Client: What surface of the target, a Holliday junction resolvase, does this minibinder cover?

Consultant: Its second and third helices cover several strands, an adjoining helix and nearby loops. The structures and binding effects here all come from computation rather than measurement.

Client: The target sequence is: MSTDKSIEIWDQVILGEPASKANSRRLVTIGGKPRVIKSKKALEYSKHFEQQARPPAEPITGDVKLAVTIWYATRRPDLDPSLIMDLLQKVGVIENDRQIKEIHAVHDLDKENPRAAIRITKLTAD

The starting binder is: QLKFYNLSPEETKEVLAEARAVEAELKKDGDKIAAFRKLQDRMEAYMKKKGIPPRAFYEFYLLLRQ

Folding the sequences together gives this model.
Amino acid sequence: MSTDKSIEIWDQVILGEPASKANSRRLVTIGGKPRVIKSKKALEYSKHFEQQARPPAEPITGDVKLAVTIWYATRRPDLDPSLIMDLLQKVGVIENDRQIKEIHAVHDLDKENPRAAIRITKLTAD
Amino acid sequence: QLKFYNLSPEETKEVLAEARAVEAELKKDGDKIAAFRKLQDRMEAYMKKKGIPPRAFYEFYLLLRQ
Repeated sequence: MSTDKSIEIWDQVILGEPASKANSRRLVTIGGKPRVIKSKKALEYSKHFEQQARPPAEPITGDVKLAVTIWYATRRPDLDPSLIMDLLQKVGVIENDRQIKEIHAVHDLDKENPRAAIRITKLTAD
Repeated sequence: QLKFYNLSPEETKEVLAEARAVEAELKKDGDKIAAFRKLQDRMEAYMKKKGIPPRAFYEFYLLLRQ
């Protein structure tokens, strides 16, 4: 077992309701060709995520577990942490979302305060 | 149960009271995200001053929502 001074756990609450992967993109036609762009909901959530995030001084390296509870405003959205995974990479909590080897995701409800509680934990090799 | 970083019951109550006071002050802000960022900044600074890891704030925040 190695002695490691790097951060092994990161957790944060982020306000807002994430778009699902399906609702994060729009298919549009530009110059006669189909193109994929981000939806307004995904862009707005991403902006707010970036405003709230407090990543560690250095991204967490190696294999990680993601534990996330998402409080949606209604029951309609599917539980989908994929946009959060992309944003964790973008803001520098992790180097690459391929590091995520385990996911524990929970769907919950809060009409007044939609939010996500997010925890990244380094996985230990045995 | 929430894990507290070796905080006494008195320290836990003090942190919760500070978080409630800061949140109440920011309640008047019309921009929820800006208010939450201010809450994050003030609570992280408060915890750093107290020798509590700033990340612990998020466990306290979830407790406030119960």

Each variant is built on the incumbent, the best design so far, and compared with it. What about R37Q with L62I?

Consultant: Binder R37 hydrogen-bonds to the backbone of target Q51, near positive R54, while binder L62 rests against target V13, W71 and A117. Predicted binding is essentially unchanged, so the start remains the incumbent. Q37 keeps that bond and adds a backbone bond to R54, but I62 retains only A117. A gain and a loss may cancel.

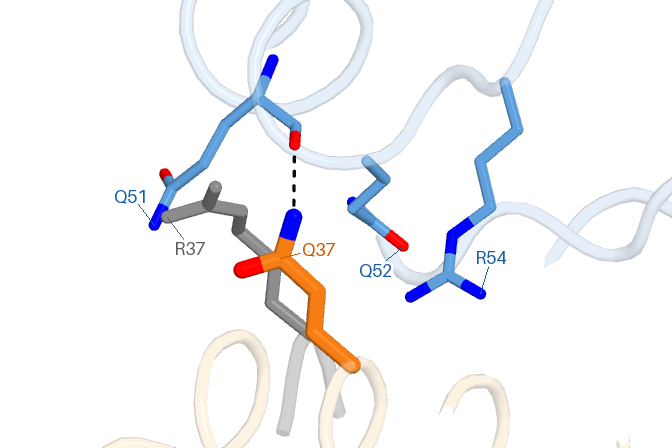
R37Q beside target Q51, Q52 and R54, with the old side chain gray, the new orange and target residues blue. Dashes in these pictures mark polar contacts in a single prediction; the text follows the consensus of the predictions, so the two can differ.

Client: And K32N, in helix 2?

Consultant: Binder K32 hydrogen-bonds to the backbone of target E112. Predicted affinity decreases, and the variant has no reliable placement. Asparagine may be too short to reach that loop.

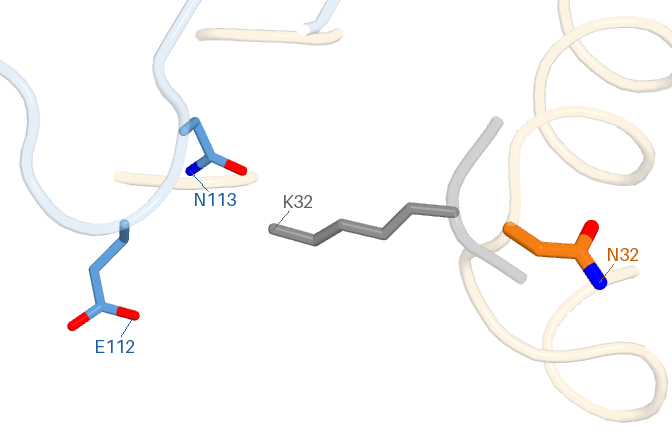
K32N with target E112 and N113.

Client: What does K50R do?

Consultant: Binder K50, also in helix 2, has no steady target contact. The predicted effect is negative and the binding mode uncertain, which the contacts do not explain.

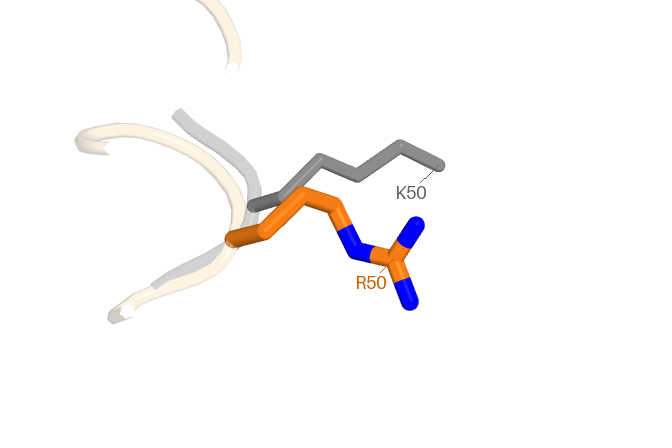
K50R overlaid on the earlier pose, with no target residue close enough to draw.

Client: How about K32M with I33T?

Consultant: Besides K32's bond to E112, this involves binder I33, which nestles against H48, Q51 and Q52 on the target helix. Predicted binding is reduced, with no dependable pose. Methionine cannot donate lysine's hydrogen bond, and threonine is smaller and more polar than isoleucine; either could matter.

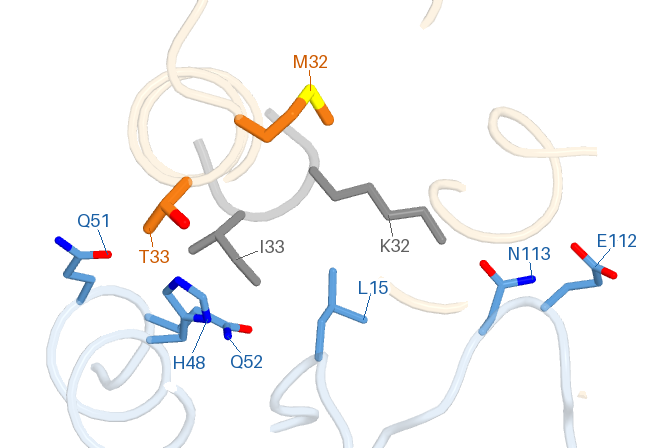
K32M and I33T near target H48, Q51, Q52 and E112.

Client: And K32R?

Consultant: Arginine replaces the lysine bonded to target E112. This is expected to reduce affinity, and the pose is unresolved. Since the charge is preserved, lysine's particular shape may matter.

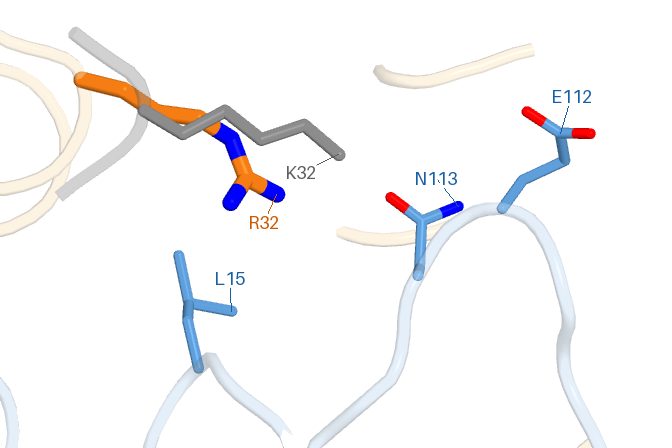
K32R with target L15, E112 and N113.

Client: What happens with D41A?

Consultant: Binder D41, in helix 2, forms a salt bridge with target R54. The substitution is predicted to destabilize the complex greatly. No trustworthy pose emerges, plausibly because alanine cannot pair with that charge.

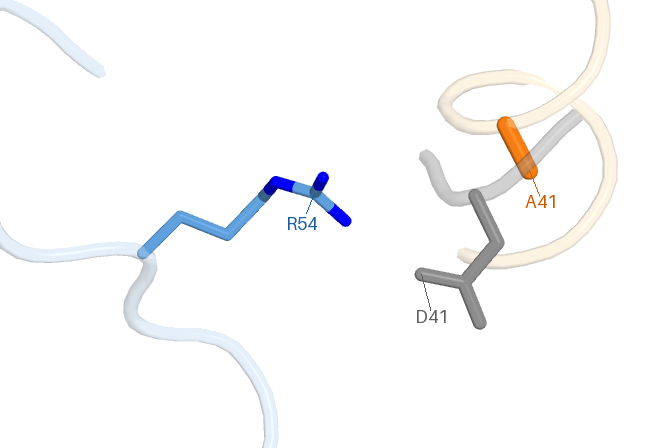
D41A beside target R54.

Client: And I33K with R37W?

Consultant: Both original binder residues touch the target helix, sharing Q51. Predicted affinity decreases sharply, leaving the placement unclear. Burying lysine's charge or accommodating bulky tryptophan could be costly, but this variant cannot separate them.

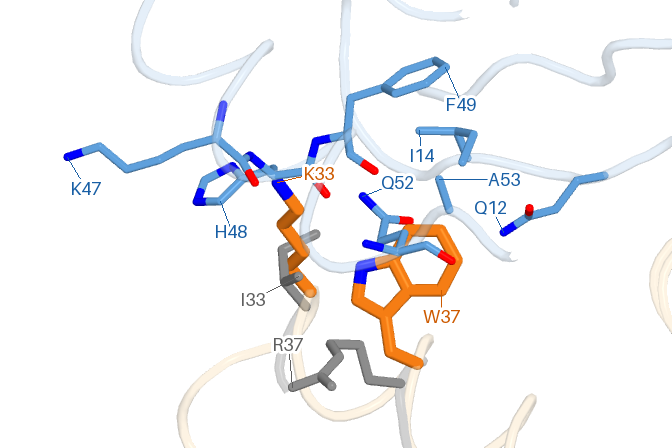
I33K and R37W overlaid on the earlier pose, near target K47, H48, F49 and Q52.

Client: What about R37E?

Consultant: Binder R37 lies against target Q51, near the like-charged R54. The predicted effect is strongly negative, without a credible pose. Charge reversal looks attractive on paper, but a carboxylate may sit poorly beside Q51's backbone carbonyl and binder D41.

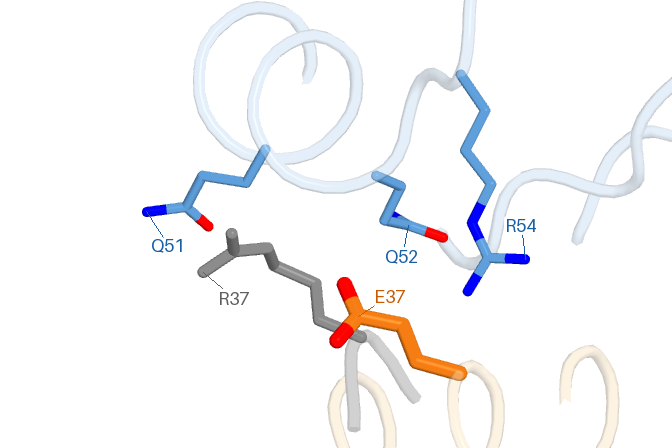
R37E with target Q51, Q52 and R54.

Client: How does R55A fare?

Consultant: Binder R55, in helix 3, touches target W10 and forms a salt bridge with D11. Predicted binding is reduced and the docking is uncertain. Alanine presumably gives up both interactions.

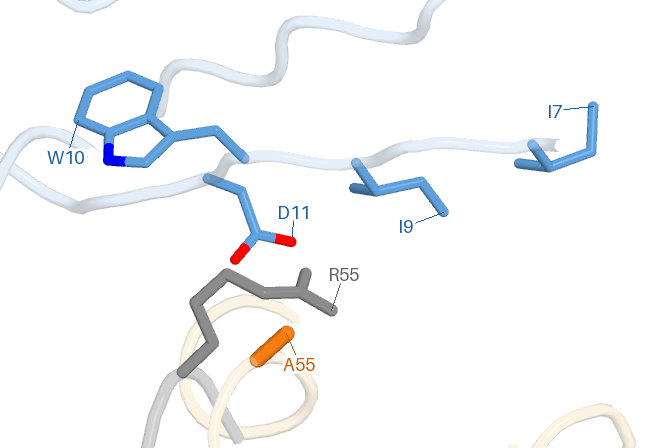
R55A near target I9, W10 and D11.

Client: And I33N?

Consultant: Binder I33 contacts target H48, Q51 and Q52. Predicted affinity decreases greatly, and the binder finds no clear position. Although those partners are polar, their ring face and methylene groups probably favor a nonpolar neighbor.

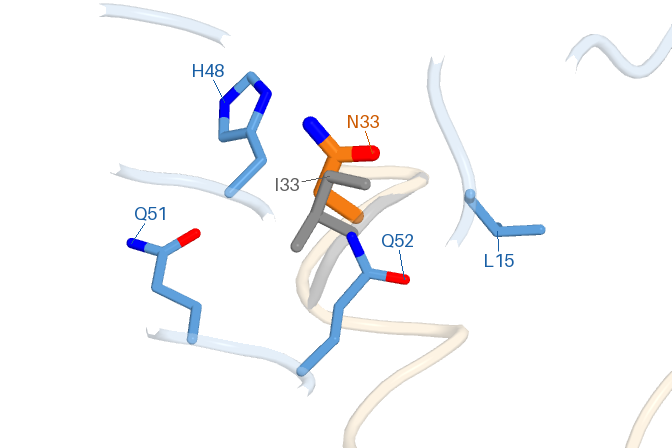
I33N overlaid on the earlier pose, with target L15, H48, Q51 and Q52.

Client: What about D41Q?

Consultant: This replaces the aspartate paired with target R54. It is expected to reduce affinity substantially, with no reliable pose. Alongside D41A, this suggests that a neutral side chain, even a polar one, cannot stand in for the charge.

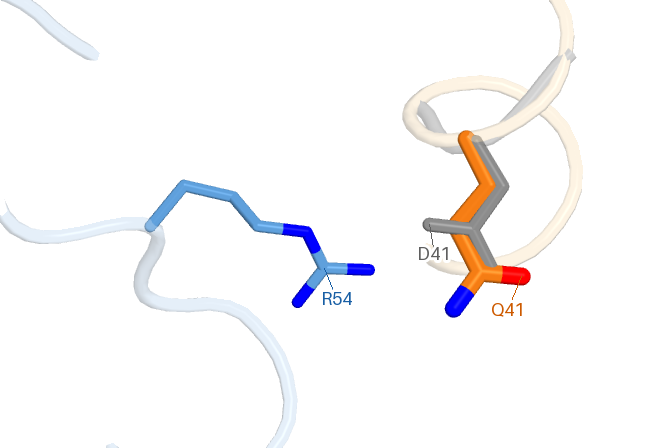
D41Q overlaid on the earlier pose, beside target R54.

Client: And R37M?

Consultant: Binder R37 bonds to target Q51's backbone while sitting near R54. Predicted binding is greatly improved, making this the incumbent. M37 lies against Q51 and Q52; elsewhere, binder R55 gains a bond to D11's backbone and binder R65 reaches N113. A flexible, neutral chain probably fits snugly while removing repulsion from R54. Glutamine was neutral too, but is more polar and came with L62I.

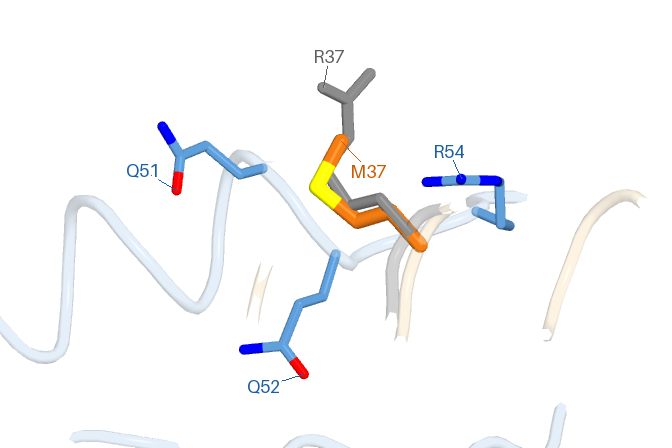
R37M with target Q51, Q52 and R54.

Client: What does I33K do on that background?

Consultant: Binder I33 now touches target H48 and Q52. Lysine is predicted to destabilize the complex severely, and no convincing pose is found. It does so without R37W, supporting a nonpolar preference at 33.

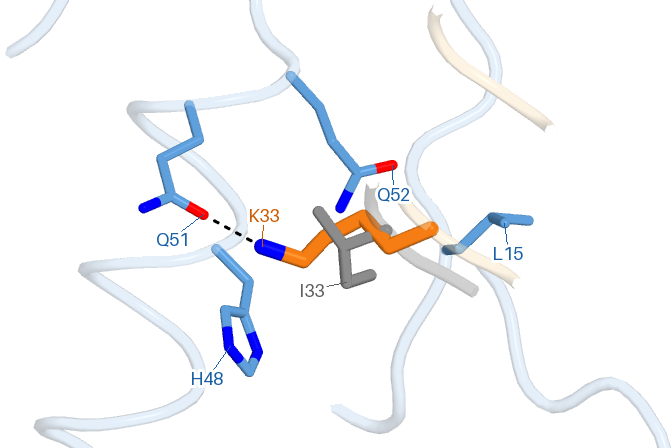
I33K near target L15, H48, Q51 and Q52.

Client: How about Y61S with L62F?

Consultant: In helix 3, binder Y61 covers target V13 and L15, and L62 covers V13, W71 and A117. Predicted affinity decreases sharply. S61 only grazes V13, R115 and A117, and F62 only brushes W71 and R115, while other contacts shift. Serine may leave a gap or phenylalanine may fit badly; their effects are not separated.

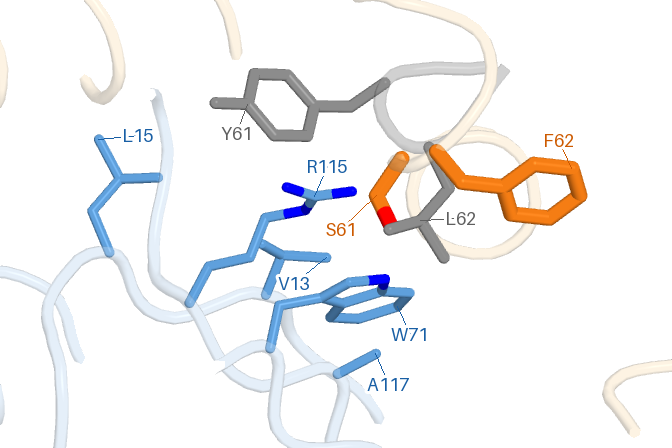
Y61S and L62F with target V13, L15, W71, R115 and A117.

Client: And Q40E?

Consultant: Binder Q40, in helix 2, hydrogen-bonds to target Q52's backbone and leans on R54. Predicted binding is about unchanged, so the incumbent stays. E40 gains a salt bridge with R54, but the Q52 bond and some packing elsewhere disappear, perhaps offsetting it.

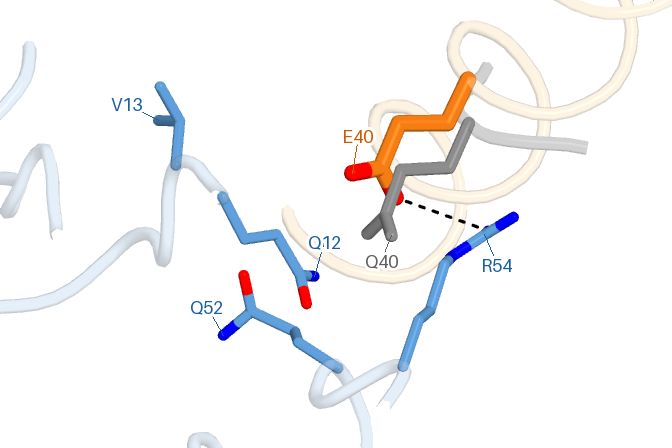
Q40E near target Q52 and R54.

Client: What about D29E with Q40R?

Consultant: Binder D29 sits in a loop without steady target contact, while Q40 meets target Q52 and R54. The predicted effect is positive, and both substitutions join the incumbent. E29 still has no steady partner. R40 keeps the Q52 bond and lies against R54 despite their like charges, while binder R55 loses its W10 contact and D11 backbone bond. The contacts do not explain the gain, and neither substitution can take sole credit.

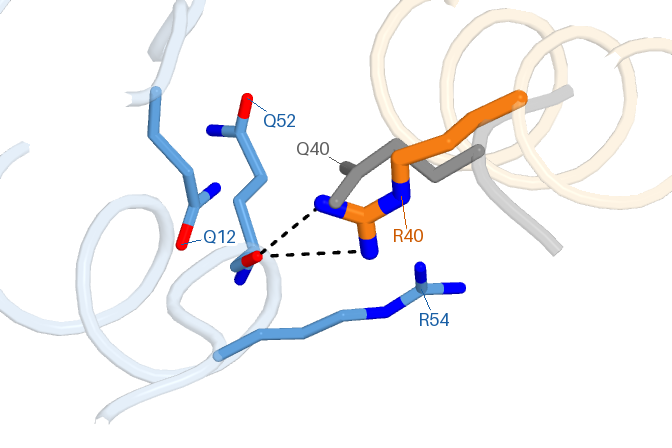
Q40R with target Q12, Q52 and R54.

Client: And Y58I?

Consultant: Binder Y58, in helix 3, hydrogen-bonds to target Q12 and rests on Q12 and V13. Predicted binding is greatly reduced. I58 touches L15 instead, and the salt bridge from binder E59 to target R119 disappears. A shorter, branched side chain probably cannot replace the flat ring on this strand.

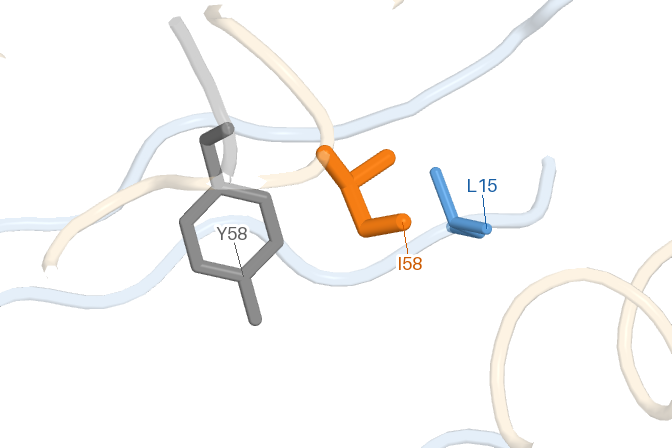
Y58I near target L15, with the old binder overlaid on the new pose.

Client: How does Y58F fare?

Consultant: This removes the hydroxyl from the tyrosine that contacts target Q12 and V13. It is expected to enhance affinity and becomes the incumbent. F58 loses the hydrogen bond but spreads across D11, Q12, V13 and A117, suggesting that the ring matters more than the hydroxyl.

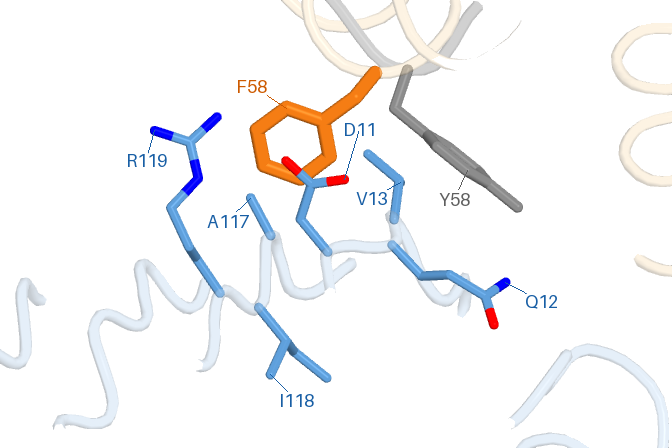
Y58F with target D11, Q12, V13 and A117.

Client: And E44Q with R65M?

Consultant: In the incumbent, binder E44 forms a salt bridge with target R54, and binder R65 lies along target N113 and R115. Predicted affinity decreases, so neither substitution is kept. M65 retains both partners, but Q44 has no steady contact, and binder R40 and D41 also lose their interactions with R54. That disruption is a plausible cause, though R65M may contribute.

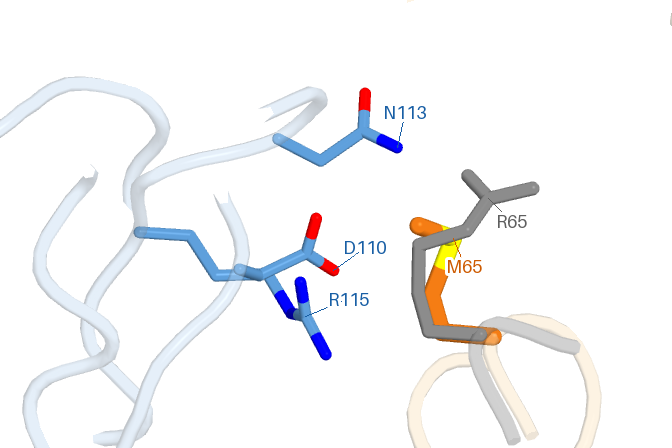
R65M near target D110, N113 and R115.

Client: Which design is best overall?

Consultant: The one carrying D29E, R37M, Q40R and Y58F. Its predicted binding is greatly improved over the start, and its interface is modelled with confidence.

Its sequence is: QLKFYNLSPEETKEVLAEARAVEAELKKEGDKIAAFMKLRDRMEAYMKKKGIPPRAFFEFYLLLRQ

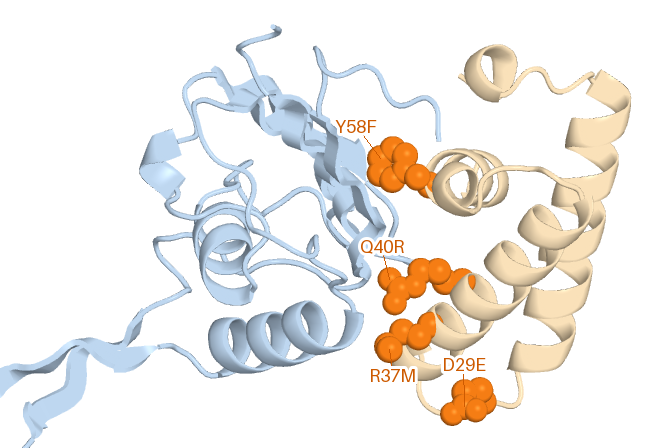
The final complex, with the target pale blue, the binder pale orange and side chains that differ from the start as orange spheres.

Client: So what does this target want from a binder?

Consultant: The predictions favor a nonpolar core with charged partners around it. Binder I33 and flexible M37 suit the target helix at H48, Q51 and Q52. An aromatic ring at 58, preferably phenylalanine, suits the strand around Q12 and V13. Binder F36, Y61 and L62 complete the packing over target V13, L15, W71 and A117, though none was varied alone.

Around that core, they favor D41, and probably E44, facing target R54, with R55 facing D11 and K32 reaching E112's backbone. Position 40 bonds to Q52's backbone as glutamine or arginine.

They argue against polar or charged residues at 33, glutamate at 37, neutralizing 41, losing the ring at 58, and trimming 55 to alanine. Even lysine-to-arginine swaps at 32 and 50 are disfavored, and adding an opposite charge near R54 does not by itself raise predicted affinity.